Q: The target is the DUF4170 domain-containing protein from Sphingomonas, and its sequence is: MSKMHLVFGGRVSDPQTLDFVDLKEVDLVGLFPDYESAEKAWRAAAQRTVDDAEMKYVVVPLHRLLEPELK
The binder is a nanobody, numbered sequentially along its chain, and the starting template is: QVQLQESGGGLVQAGGSLRLSCTASGRTDNVILVGWFRQAPGKDREFVAAIIIRTGIADNAGSVKGRFTISRDNAKNTVYLQMNSLKPEDTAVYYCAALDLVLGTYDGIEDYWGQGTQVTVSS

The predicted pose of the binder on its target:
Amino acid sequence: MSKMHLVFGGRVSDPQTLDFVDLKEVDLVGLFPDYESAEKAWRAAAQRTVDDAEMKYVVVPLHRLLEPELK
Amino acid sequence: QVQLQESGGGLVQAGGSLRLSCTASGRTDNVILVGWFRQAPGKDREFVAAIIIRTGIADNAGSVKGRFTISRDNAKNTVYLQMNSLKPEDTAVYYCAALDLVLGTYDGIEDYWGQGTQVTVSS
């Protein structure tokens, strides 16, 4: 069963809340077929921006959207 | 707020084709991804295909690779799922979903879902 992941990131004003400064400048890194490949891409993006503490990247598993909201 | 409307479902014989459409309305400027998901009777909803709206980067679940193609028409705020070589196993309700970036939120994202469209593939 495919578990597609989205990797994206951008400049944030508050890294604890993913408060992106400009949504137009969000870096949409790509779609990846499993967590391992997504994590590798996320790591590469984080390394490319290691000198910029305001840049933050995240991995979003798309299969999470399939689950009922947890209450 | 984003509203999604699916269309194009129906009854088709095995080996046939259908094209699903998902049209977004409302505040769509920050929608980054639209995906297709499906749920067969008695089964969990599963991922089918997704496309990144700004870039056109797309991918499919392995079970439909080579048979289904996701595409976009940003001028119409519409995403398509072209389904070829349909099999009875593809019978399901098909949903589109959009992933929206939201400024100033705790998690930075929200998801929106359409109502679903029935696809039935007869043998």
All structures and all changes in binding discussed here are computed, not measured. Take I52F first. Ile52 sits in CDR2 and packs against target Leu6, Leu28, Gly30 and Leu31. Would I52F disrupt binding to the target?

A: Yes, binding is predicted to be disrupted, so the template stays as it was. No reliable placement emerges for Phe52, which means its new contacts can't be described. A plausible reason is size: phenylalanine is bulkier than isoleucine, and a spot already touching four target residues may have little room for it.

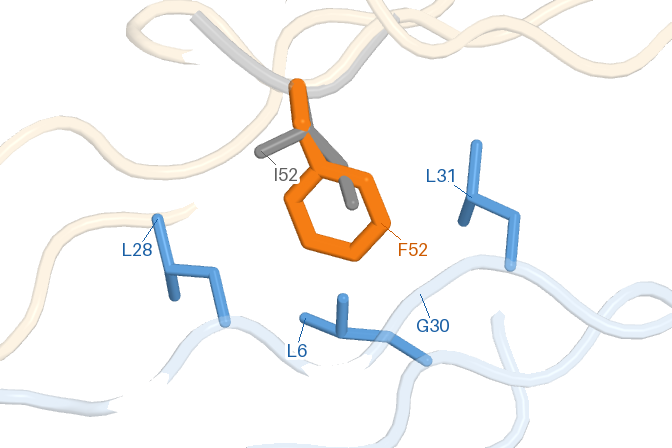
I52F near target Leu6, Leu28, Gly30 and Leu31 (blue), with the old side chain in gray and the new one in orange, laid onto the earlier design's pose. Each close-up shows one of several predicted models, with close polar atoms joined by dashes; the description keeps to bonds found in a majority of the models.

Q: Next door in CDR2, Ile51 only grazes target Leu31. True or false: the I51V candidate would outperform the template in binding the target?

A: False; the two are predicted to tie, and the template is kept. Val51 has no lasting contact with the target, but little was there to lose. The swap trades one nonpolar side chain for a slightly smaller one at the edge of the contact area, which probably explains why so little changes.

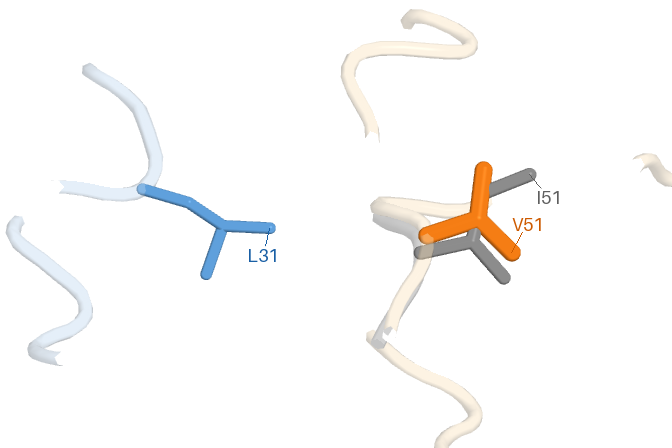
I51V beside target Leu31.

Q: Now a double swap in CDR3, L103R + Y106S. Leu103 packs on target Leu23, and Tyr106 packs on target Thr17. Imagine a binder that differs from the template only by these two. How would its affinity for the target compare?

A: Higher affinity than the template is predicted, and this candidate becomes the new template. The side chain of Arg103 hydrogen-bonds to the backbone of target Phe20 and Val21 while still packing on target Leu23. Ser106 makes only slight contact with target Thr17 and Leu18. The new polar contacts of Arg103 are a likely source of the gain, but the swaps came together, so neither can be given the credit alone.

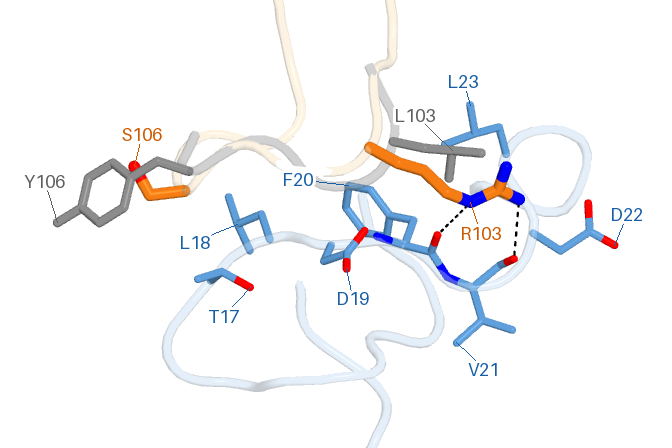
L103R + Y106S near target Thr17, Leu18, Asp19, Phe20, Val21, Asp22 and Leu23.

Q: With Arg103 and Ser106 in place, consider Asp59 in CDR2, which packs on target Met4. Would D59F disrupt binding to the target?

A: Yes, the model predicts weaker binding, and the template is unchanged. Phe59 actually touches more than Asp59 did, packing on both target Met4 and Leu31. Its neighbors pay for it: the binder's Leu33 loses target Leu6 and Leu62, gaining only Leu31, and Ile52 loses target Leu6. The large aromatic ring may be crowding the nonpolar residues around it.

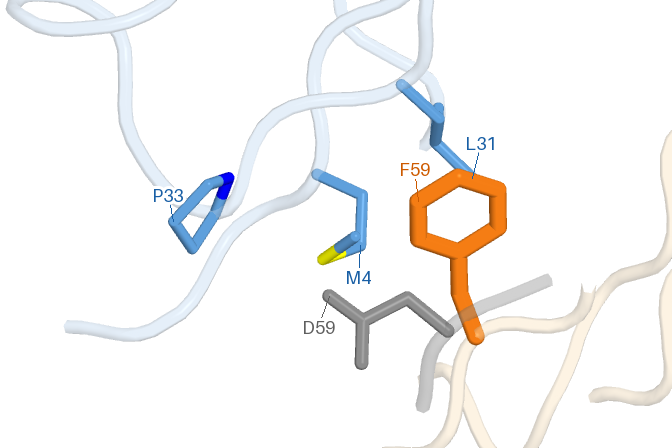
D59F near target Met4, Leu31 and Pro33.

Q: Leu33, in CDR1, packs on target Leu6 and Leu62. True or false: the L33R candidate would outperform the template in binding the target?

A: False; it is predicted to underperform by a wide margin, and the template carries on. Arg33 has no dependable modeled position, so there are no new contacts to report. The likely problem is charge: arginine would put a positive group where leucine was resting against two nonpolar leucines.

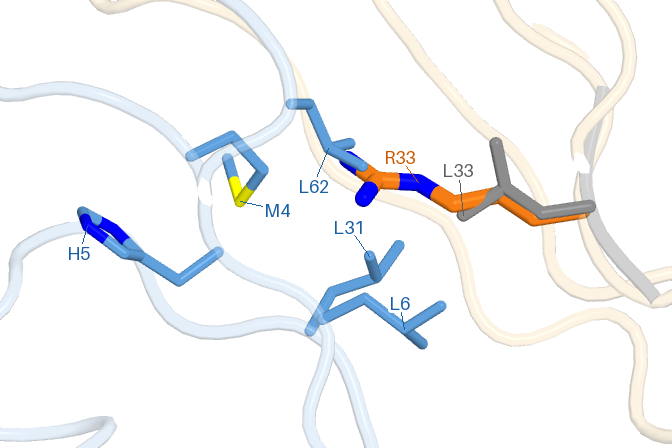
L33R near target Met4, His5, Leu6, Leu31 and Leu62, laid onto the earlier design's pose.

Q: Back to Ile52, still packed against target Leu6, Leu28, Gly30 and Leu31. Imagine a version of the binder that differs from the template only by I52L. How would its affinity compare?

A: Comparable affinity is predicted, roughly unchanged, so the template isn't replaced. Leu52 keeps target Leu6, Gly30 and Leu31 but gives up Leu28. Nearby, the binder's Leu33 loses target Leu6, and Arg54 loses its hydrogen bond to the backbone of target Lys24. Leucine matches isoleucine in size and nonpolar character, which may be why these losses cost so little overall.

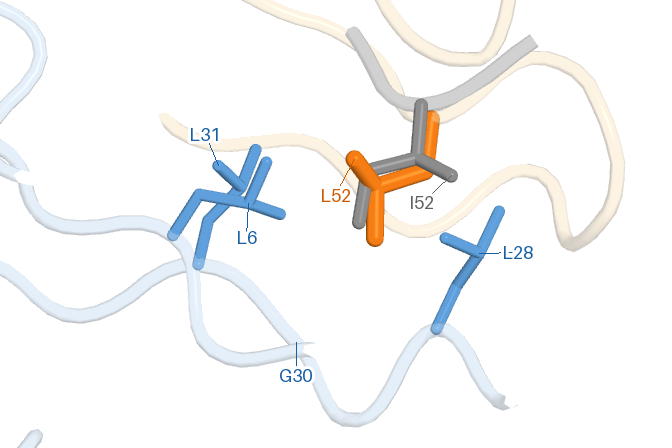
I52L near target Leu6, Leu28, Gly30 and Leu31.

Q: What about a smaller residue there, paired with a second CDR2 swap: I52V + A58V? Ile52 has the four contacts just described, and Ala58 brushes target Leu31. Would the pair disrupt binding?

A: Yes, binding is predicted to weaken, and the template stands. Val52 holds only target Leu28 and Leu31, and Val58 keeps no steady contact. The binder's Leu33 trades target Leu6 for Leu31, and Phe47 loses target Leu62. Valine's smaller side chain could account for the reduced packing at 52, but this pair can't show which swap does the harm.

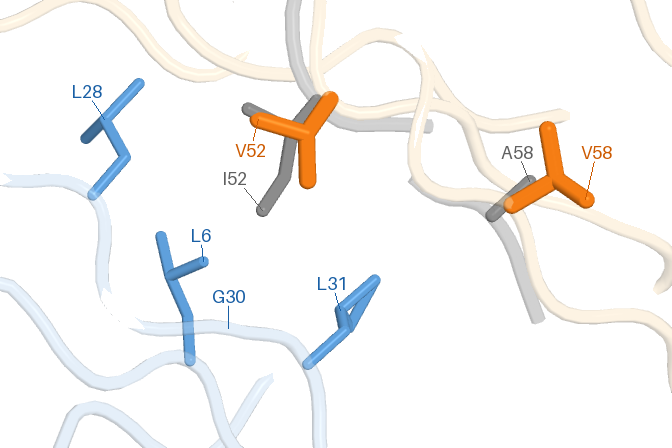
I52V + A58V near target Leu6, Leu28, Gly30 and Leu31.

Q: Ile57, also in CDR2, makes light contact with target Leu31. True or false: the I57T candidate would outperform the template in binding the target?

A: False; a tie is predicted, and the template is retained. Thr57 touches target Leu31 just as lightly as Ile57 did. With so small a contact at stake, a more polar side chain seems to be tolerated.

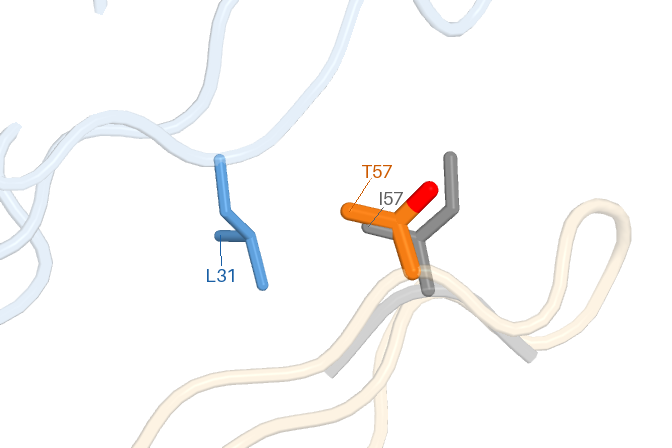
I57T beside target Leu31.

Q: Arg54 in CDR2 does more. Its side chain hydrogen-bonds to the backbone of target Leu23 and Lys24, and it packs on target Leu28. Imagine a binder that differs from the template only by R54M. How would its affinity compare?

A: Much lower affinity than the template is predicted, so the swap is not carried forward. Met54 still packs on target Leu28, but both hydrogen bonds are gone, and the binder's Arg103 also stops packing on target Leu23. Methionine is long and flexible but uncharged, and its side chain is a poor substitute for arginine's hydrogen bonding. That is the likely cause of the drop.

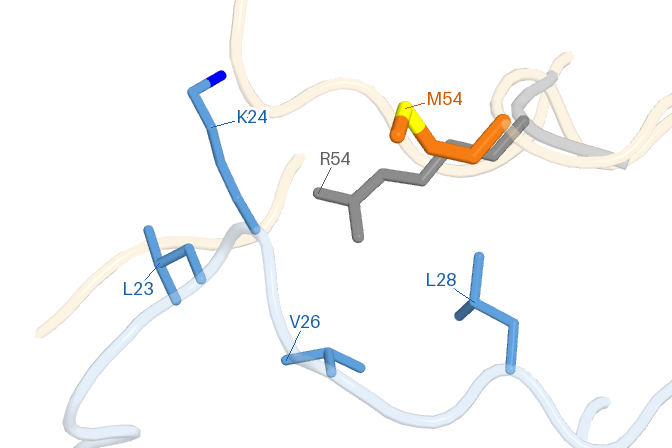
R54M near target Leu23, Lys24, Val26 and Leu28.

Q: Here is another CDR2 pair, A50M + I52V. Ala50 lightly touches target Leu31 and Leu62, while Ile52 packs on target Leu6, Leu28, Gly30 and Leu31. Would this pair disrupt binding to the target?

A: Yes, a loss of binding is predicted, and the template remains in place. Met50 reaches further than alanine, packing on target Met4, Leu31 and Leu62, and the binder's Asp111 gains a salt bridge with target Lys71. Against that, Val52 is left with only target Leu31, Leu33 loses target Leu6, and Phe47 loses target Met4 and Leu62. The larger Met50 may be displacing its neighbors, though the two swaps can't be separated here.

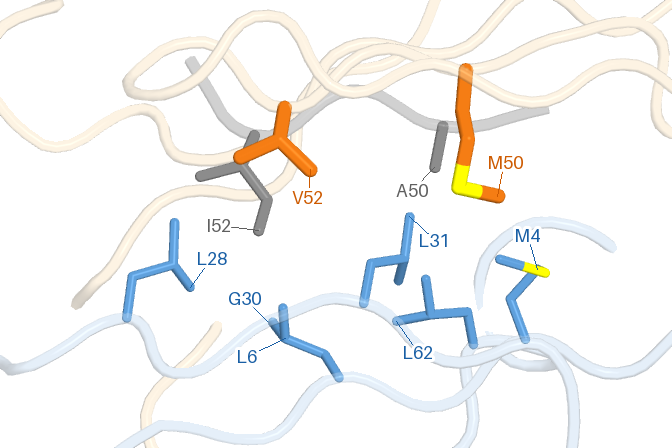
A50M + I52V near target Met4, Leu6, Leu28, Gly30, Leu31 and Leu62.

Q: Ala97 is at the start of CDR3 and has no steady contact with the target. True or false: the A97S candidate would outperform the template in binding the target?

A: False; the two are predicted to come out level, and the template is kept. Ser97 makes no steady contact either. A small residue replaces another small one away from the target, so a neutral result is unsurprising.

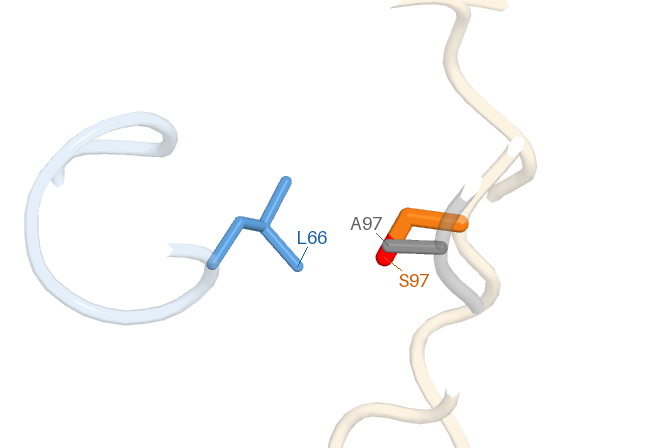
A97S, with target Leu66 drawn.

Q: Asp59 again, packed on target Met4. Valine is nonpolar like phenylalanine but much smaller. Imagine a binder that differs from the template only by D59V. How would its affinity compare?

A: Lower affinity than the template is predicted, and the template doesn't change. Val59 packs on target Met4 and Leu31, as Phe59 did, and again the binder's Leu33 and Ile52 both lose target Leu6. Since a small and a large nonpolar residue both do worse, bulk alone is not a sufficient explanation. Losing the aspartate's charge may matter, although the listed contacts show no polar bond from it to the target.

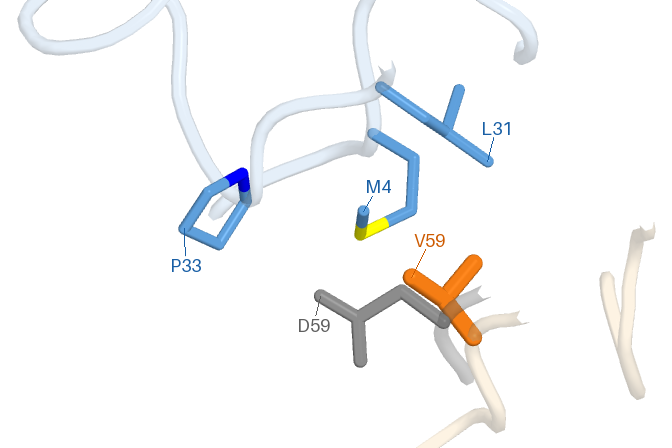
D59V near target Met4, Leu31 and Pro33.

Q: And Ile57, with its light touch on target Leu31, cut back to alanine? Would I57A disrupt binding to the target?

A: No, binding is predicted to be undisturbed, with no gain to carry forward. Ala57 still lightly touches target Leu31, and the binder's Leu33 now packs there too. Like threonine before it, alanine suggests that this position doesn't depend on a large nonpolar side chain.

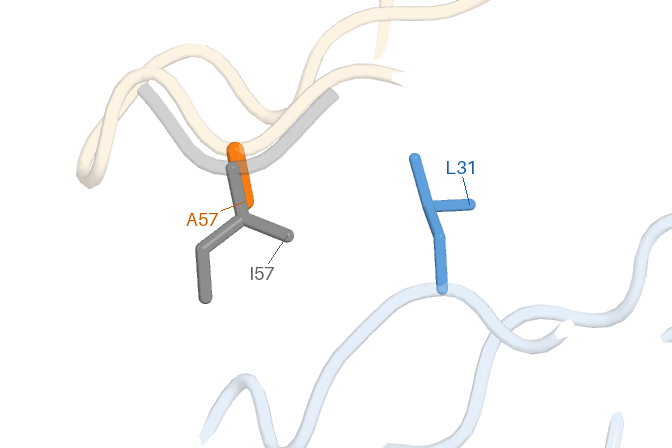
I57A beside target Leu31.

Q: Ile52 has been tried with several nonpolar replacements. Asparagine would put a polar group against target Leu6, Leu28, Gly30 and Leu31. True or false: the I52N candidate would outperform the template?

A: False; it is predicted to underperform, and the template holds. Asn52 packs only on target Leu28. The binder's Leu33 loses target Leu6 and Leu62, while Phe47 exchanges target Leu62 for Leu31. A polar side chain is probably a poor match for this mostly nonpolar patch.

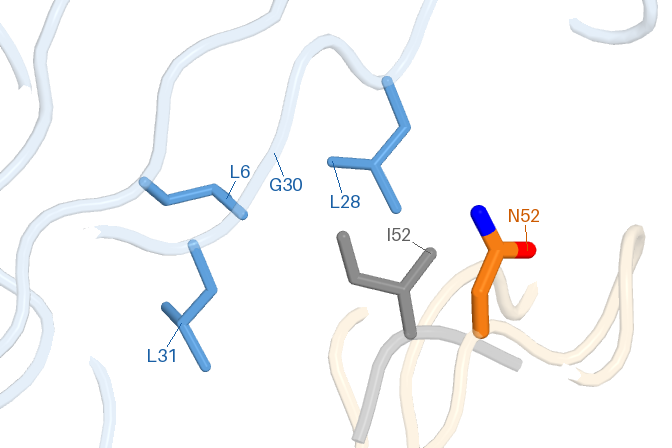
I52N near target Leu6, Leu28, Gly30 and Leu31.

Q: In CDR3, Asp107 just reaches target Leu18. D107E keeps the negative charge and lengthens the side chain. Imagine a binder that differs from the template only by this swap. How would its affinity compare?

A: Higher affinity than the template is predicted, and D107E joins the template. Glu107 itself touches target Leu18 no more than before. The changes are at the binder's Arg103, which gains a salt bridge with target Asp19 and packing on target Phe20 and Val21, while Leu101 loses target Phe8. The stronger Arg103 contacts may explain the gain, but the contacts don't show how Glu107 would bring them about.

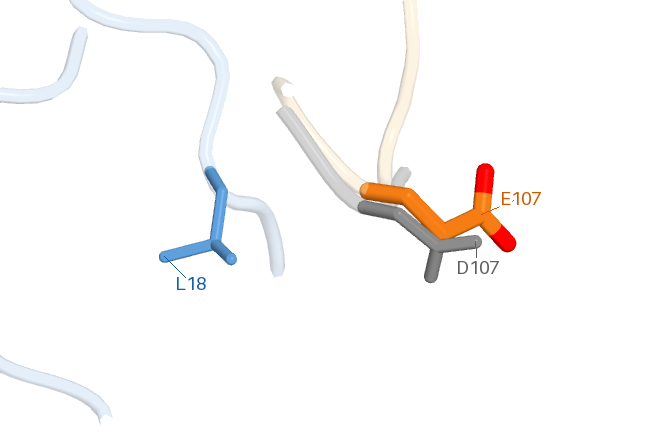
D107E beside target Leu18.

Q: Further along CDR3, Asp111 lies against target Leu65 with little real contact. Would D111T disrupt binding to the target?

A: No, it is predicted to enhance binding, and the candidate becomes the template. Thr111 now packs on target Leu65. One contact is lost elsewhere: the backbone of the binder's Asp29 no longer hydrogen-bonds to target Lys24. Removing a charge that faced a nonpolar leucine is the likely benefit.

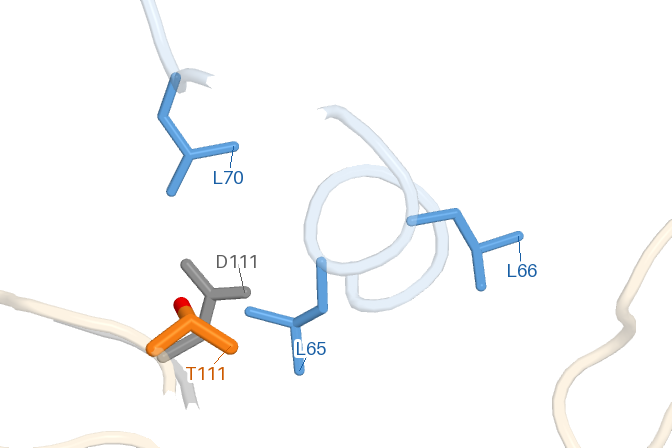
D111T near target Leu65, Leu66 and Leu70.

Q: Ala58 was earlier swapped only alongside Ile52. It still brushes target Leu31. True or false: the A58V candidate, on its own, would outperform the template?

A: False; it is predicted to do far worse, so the template stays. Val58 loses the light touch on target Leu31, and the binder's Phe47 loses target Leu62. The added bulk may be poorly tolerated, but these small contact changes don't fully explain so large a drop.

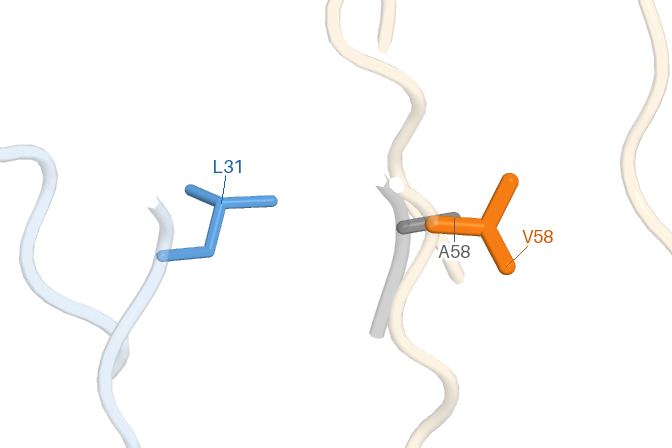
A58V beside target Leu31.

Q: Which design is the best overall, then?

A: It is the template that came out of D111T, carrying L103R, Y106S, D107E and D111T. It is predicted to bind far better than the starting design, with moderate confidence in its modeled interface. Its sequence is: QVQLQESGGGLVQAGGSLRLSCTASGRTDNVILVGWFRQAPGKDREFVAAIIIRTGIADNAGSVKGRFTISRDNAKNTVYLQMNSLKPEDTAVYYCAALDLVRGTSEGIETYWGQGTQVTVSS

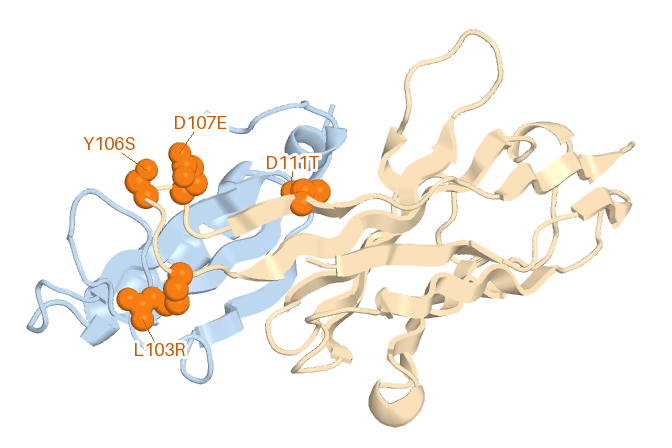
The whole final complex, with the target in pale blue, the binder in pale orange and the side chains that differ from the start as orange spheres.

Q: What does this target want from a binder?

A: The predictions favor a nonpolar center with polar anchors beside it. At the center, Leu33 and Ile52 meet target Leu6, Leu28, Gly30, Leu31 and Leu62. Position 52 favors isoleucine or leucine; phenylalanine and asparagine both do worse, and valine was tried only in losing pairs. Position 33 should avoid arginine.

The anchors reach the target's loop. Arg54 hydrogen-bonds to the backbone of target Leu23, and replacing it with methionine is predicted to be very costly. Arg103 pairs with target Asp19 and hydrogen-bonds to the backbone of target Phe20 and Val21, so a long, positively charged side chain looks well suited there, though it arrived together with Y106S. Glutamate is favored over aspartate at 107, for reasons that remain unclear.

At 111, near target Leu65, uncharged threonine is favored over aspartate. At 59, aspartate is favored over phenylalanine or valine, even though both touch more of the target: extra contact at one position doesn't help if its neighbors lose theirs. Position 58 is best left as alanine, since valine alone is predicted to be very harmful. Positions 51, 57 and 97 tolerate the modest swaps tried, so they offer freedom but no predicted gain so far.